Antibody mutations against a Planctomycetota four-helix bundle

The binder, an antibody Fv, covered a largely helical surface of a four-helix bundle protein from a Planctomycetota bacterium. That surface combined a partly charged N-terminal stretch with a hydrophobic patch near the C-terminus.

Target: MRCEHLVVWQRAVELVTRVYRDVEVARGESDLVRQMRSAAVSIASNIAEGCQREGDAEFAHFLSIACGSCAEVECQLRLGKRIGALRGRTLPDIIVLSQEVGWMLRALGRRVRSGNSR

Starting design: VH: EVQLVESGGGLVQPGRSLRLSCAASGFTLSNYYMHWVRQAPGKGLEWVSGINMDGEFTGYADSVKGRFTISRDNAKNSLYLQMNSLRAEDTALYYCAKIGDPGSYYLNTFAVWGQGTMVTVSS VL: DIQMTQSPSSVSASVGDRVTITCRATQGVSIFLAWYQQKPGKAPKLLIYAADSLASGVPSRFSGSGSGTDFTLTISSLQPEDFATYYCQQRFMIPLTFGGGTKVEIK

All structures and binding effects here were computed, not measured. Numbering runs sequentially along each chain. Each round was built on the baseline, the best design up to then.

Round 1. Heavy-chain mutations were I to V at position 99 and Y to D at 105; light-chain mutations were I to V at 94 and L to Y at 96. Y105 had rested on target V96 and I94 on target H5, while the others made little contact. The complex was predicted to form far less readily. No reliable pose emerged, leaving the cause unresolved.

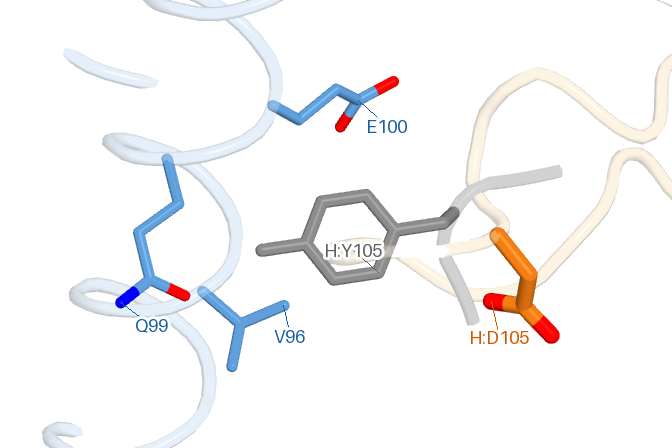
Heavy-chain Y to D at 105 near target V96, Q99 and E100, with old side chains gray, new ones orange and target residues blue. Dashes in these pictures mark polar contacts in a single prediction; the text goes by what most predictions agree on, which may be fewer bonds.

Round 2. Heavy-chain N to Y at position 108 accompanied light-chain I to K at 31. N108 had grazed target V7 and R11; I31 had lain against W103 and A107. By the model's reckoning, this was a much weaker binder. It could not be placed confidently, but lysine may have suited the target's nearby arginines poorly.

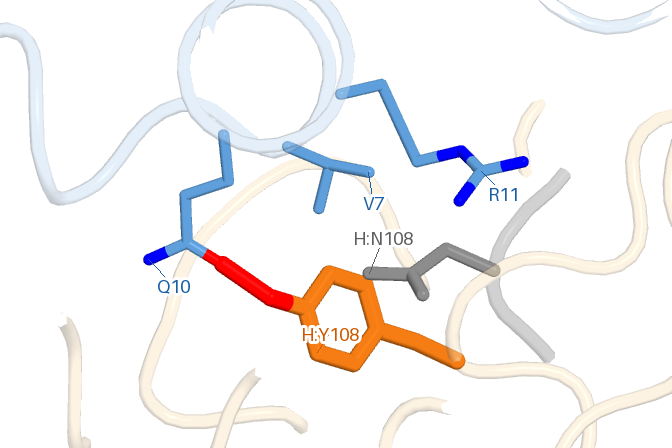
Heavy-chain N to Y at 108, with target V7, Q10 and R11.

Round 3. Heavy-chain Y to W at position 33 came with light-chain I to T at 94. Y33 had touched target Q10 and hydrogen-bonded to its backbone; I94 had met H5 through side chain and backbone. Predicted affinity turned out higher, and both mutations were kept. W33 still leaned on Q10, T94 retained the backbone bond, and light-chain F92 reached target R118. These contacts did not clearly explain the gain.

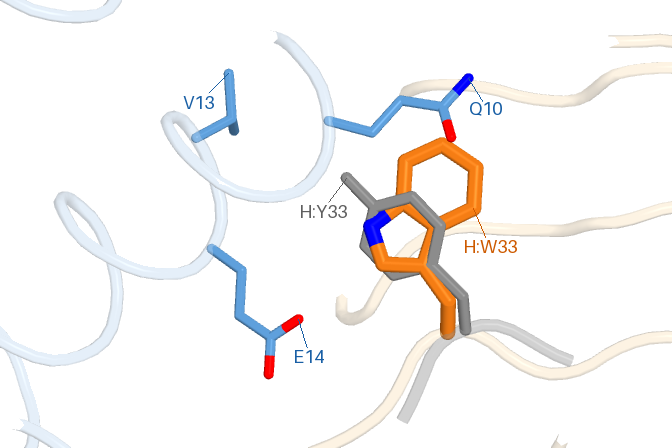
Heavy-chain Y to W at 33, with target Q10, V13 and E14.

Round 4. The light chain received F to A at position 32, which had contacted target M104, and A to V at 50, which had contacted W103. Modelled affinity fell sharply. No dependable pose resulted; a cavity at 32 or crowding at 50 could have been responsible.

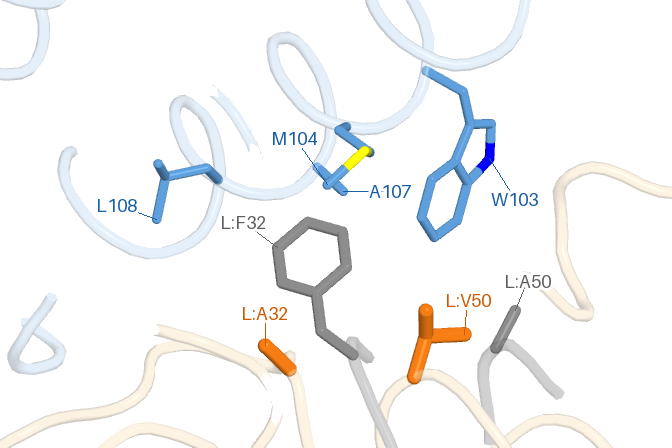
Light-chain F to A at 32 and A to V at 50, with target W103, M104, A107 and L108.

Round 5. The sole mutation was heavy-chain M to E at position 53, where methionine had lain against target E14 and T17. The complex was predicted to form more readily, and E53 joined the baseline. In a shifted pose, it made a salt bridge with target R11, while heavy-chain W33 reached R11 and N52 hydrogen-bonded to E14. These gains apparently outweighed a lost bond to target R21 and the like charge of E14 nearby.

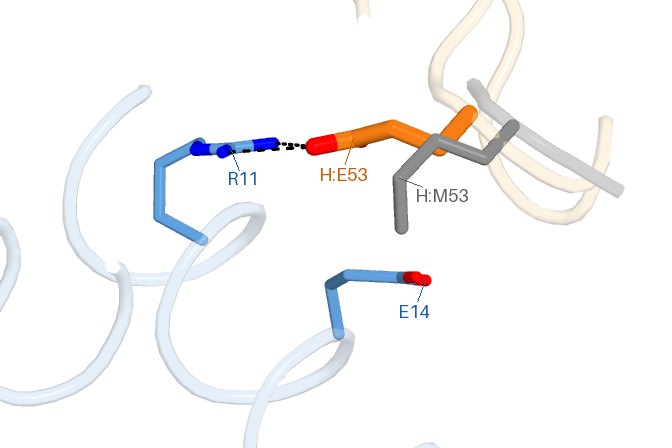
Heavy-chain M to E at 53, with target R11 and E14 and the old binder overlaid on the new pose.

Round 6. Heavy-chain G to L at position 103 was paired with light-chain T to S at 94. G103 had skimmed target W103 and M104; T94 by now hydrogen-bonded to both H5 and Q10. The model judged this a far weaker binder. L103 pressed against target R11 and M104, heavy-chain D101 lost its salt bridge to R11, and S94 kept only the backbone bond to H5. Either crowding or lost hydrogen bonds could have hurt.

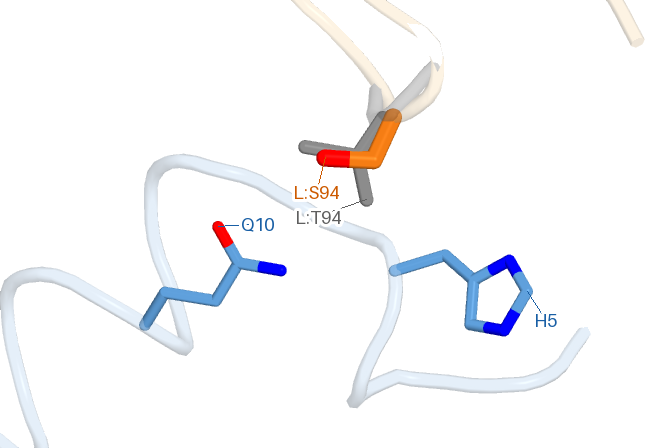
Light-chain T to S at 94, with target H5 and Q10.

Round 7. Light-chain M to K at position 93 replaced a side chain nestled against target H5 and L6. Computed affinity came out far lower, with no trustworthy pose. Lysine has a similar reach to methionine, so its charge probably made it unsuitable for this contact.

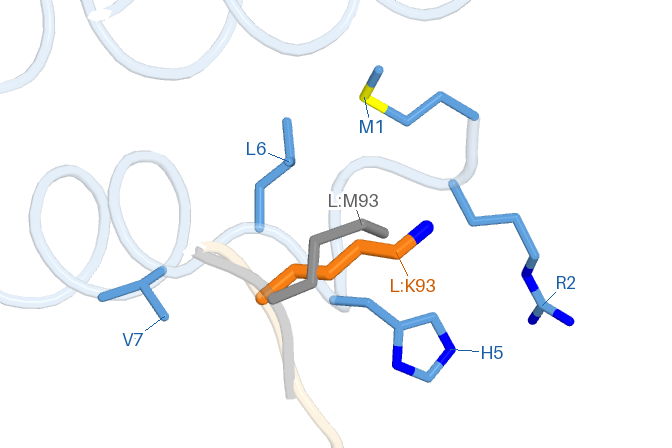
Light-chain M to K at 93, overlaid on the earlier pose, with target M1, R2, H5, L6 and V7.

Round 8. The light chain took F to A at position 92 and L to I at 96. F92 had bridged target L6 and L108 and bonded backbone to backbone with V7, which L96 only brushed. Predicted affinity dropped steeply. The pose was uncertain, but losing the ring between two leucines seemed the likelier cause.

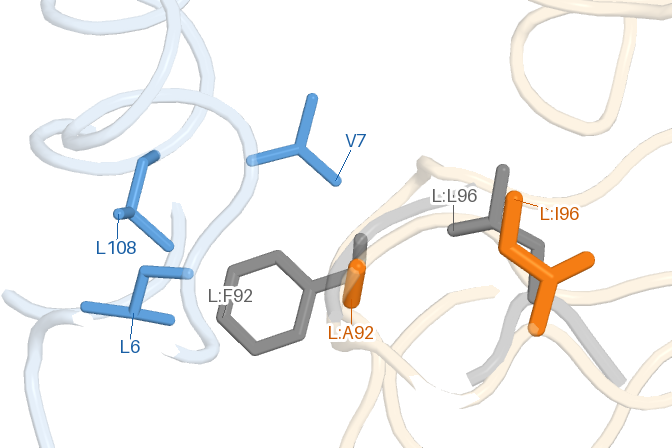
Light-chain F to A at 92 and L to I at 96, with target L6, V7 and L108.

Round 9. Light-chain I to L at position 31 was combined with F to A at 32. Both old residues had touched target W103 and A107, and F32 also M104. The modelled complex formed much less readily. L31 held only W103, A32 had no stable contact, and several heavy-chain contacts vanished. As in round 4, alanine probably left the hydrophobic patch uncovered.

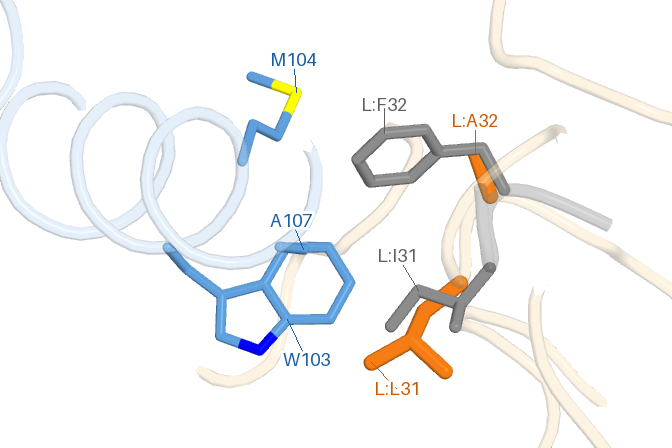
Light-chain I to L at 31 and F to A at 32, with target W103, M104 and A107.

Round 10. Heavy-chain mutations were N to T at position 52, D to S at 54 and E to V at 56, alongside light-chain R to F at 91. N52 had hydrogen-bonded to target E14, and D54 had sat near E14 while pairing with R21. E56 had scarcely reached T17, and R91 scarcely V7. The variant was predicted to bind more strongly, and all four were carried forward. T52 and S54 both hydrogen-bonded to E14, V56 settled on T17, and F91 remained marginal. Shedding negative charge near E14 plausibly helped, though no mutation was isolated.

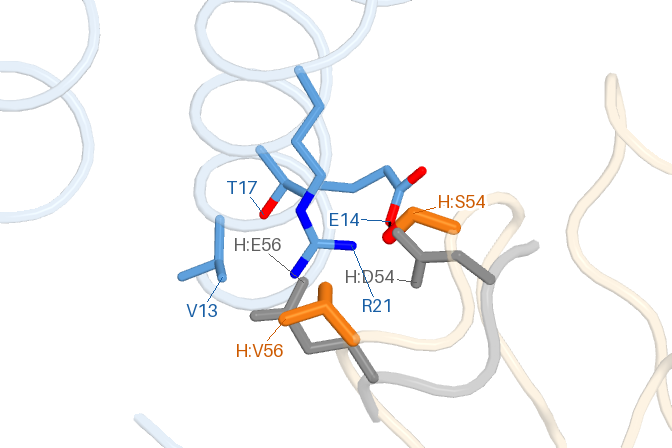
Heavy-chain D to S at 54 and E to V at 56, with target V13, E14, T17 and R21.

Round 11. Heavy-chain S to N at position 54 and L to I at 107 came with light-chain F to W at 32 and T to F at 94. The old residues had engaged, respectively, target E14; E100 and W103; the patch around M104; and H5 and Q10. Expected affinity turned out far lower. The pose shifted: N54 bonded to T17, I107 moved toward R11, W32 kept only M104, and F94 lost the Q10 bond. Heavy-chain T52 and E53 also lost their polar links, which new contacts apparently failed to offset.

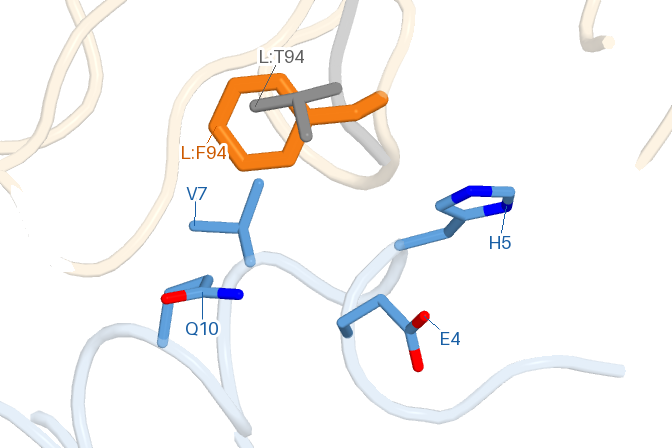
Light-chain T to F at 94, with target E4, H5, V7 and Q10.

Round 12. Heavy-chain S to R at position 54 and light-chain T to I at 94 replaced hydroxyls bonded to target E14 and Q10, respectively. Computed affinity slipped. R54 gained a salt bridge to target D22 but approached R21, and I94 rested on V7. Losing both side-chain hydrogen bonds probably cost more than these contacts returned.

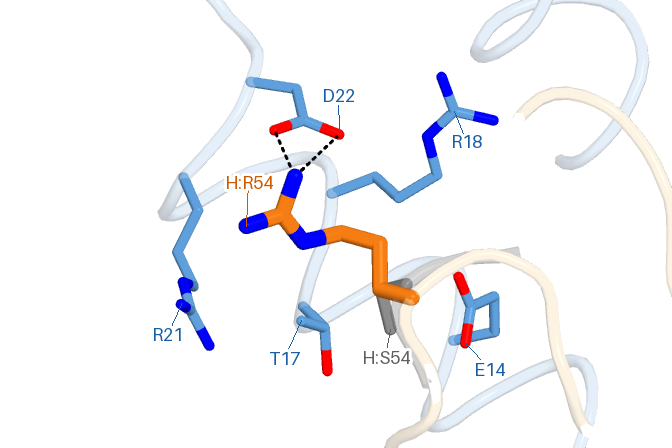
Heavy-chain S to R at 54, with target E14, T17, R18, R21 and D22.

Round 13. Heavy-chain F to I at position 57 accompanied light-chain I to E at 31. F57 had lain on target Q10, and I31 on W103 and A107. The complex was predicted to form more readily, and both entered the baseline. I57 touched Q10 and V13, E31 formed a salt bridge with target R110, and light-chain S30 bonded to the A107 backbone. Better fit, charge pairing or both may have contributed.

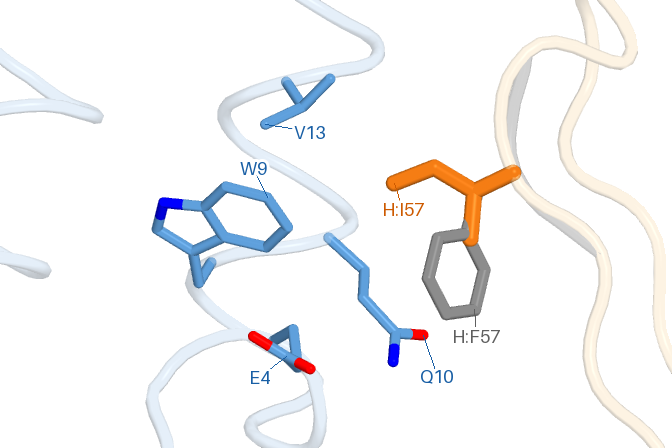
Heavy-chain F to I at 57, with target E4, W9, Q10 and V13.

Round 14. The light chain received S to D at position 30 and F to Y at 32. S30 had bonded to the target A107 backbone, and F32 had covered W103, M104 and A107. The model rated this a much weaker binder. D30 touched R111 instead, Y32 contacted only M104, hydrogen-bonding to its backbone, and light-chain A50 lost W103. Reduced hydrophobic coverage was a plausible cause.

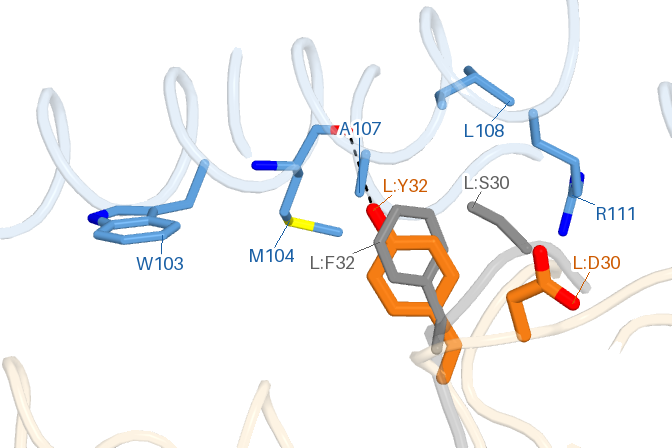
Light-chain F to Y at 32 and S to D at 30, with target W103, M104, A107, L108 and R111.

The round 13 design was the best overall, with a confidently modelled interface and far stronger predicted binding than the start.

Final design: VH: EVQLVESGGGLVQPGRSLRLSCAASGFTLSNYWMHWVRQAPGKGLEWVSGITESGVITGYADSVKGRFTISRDNAKNSLYLQMNSLRAEDTALYYCAKIGDPGSYYLNTFAVWGQGTMVTVSS VL: DIQMTQSPSSVSASVGDRVTITCRATQGVSEFLAWYQQKPGKAPKLLIYAADSLASGVPSRFSGSGSGTDFTLTISSLQPEDFATYYCQQFFMTPLTFGGGTKVEIK

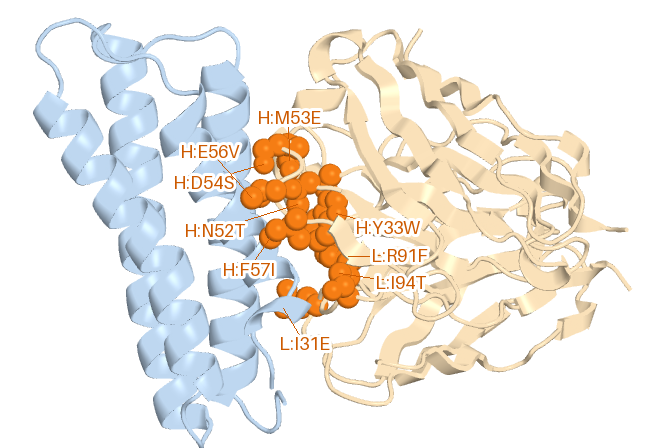
The final complex, with target pale blue, binder pale orange and side chains differing from the start as orange spheres.

On the light chain, the predictions favored F32 over target W103, M104 and A107, F92 between L6 and L108, and M93 against H5 and L6, edged by T94 bonding to H5 and Q10 and acidic E31 facing R110. On the heavy chain, they favored acidic E53 and aromatic W33 at target R11, small hydroxyls at 52 and 54 for E14, and branched hydrophobics at 56 and 57 for T17 and V13. They disfavored lysine at light-chain 93 and every variant that replaced light-chain F32, F92 or T94. Only the preferences at heavy-chain 53 and light-chain 93 rested on single mutations; the rest were inferred from combinations.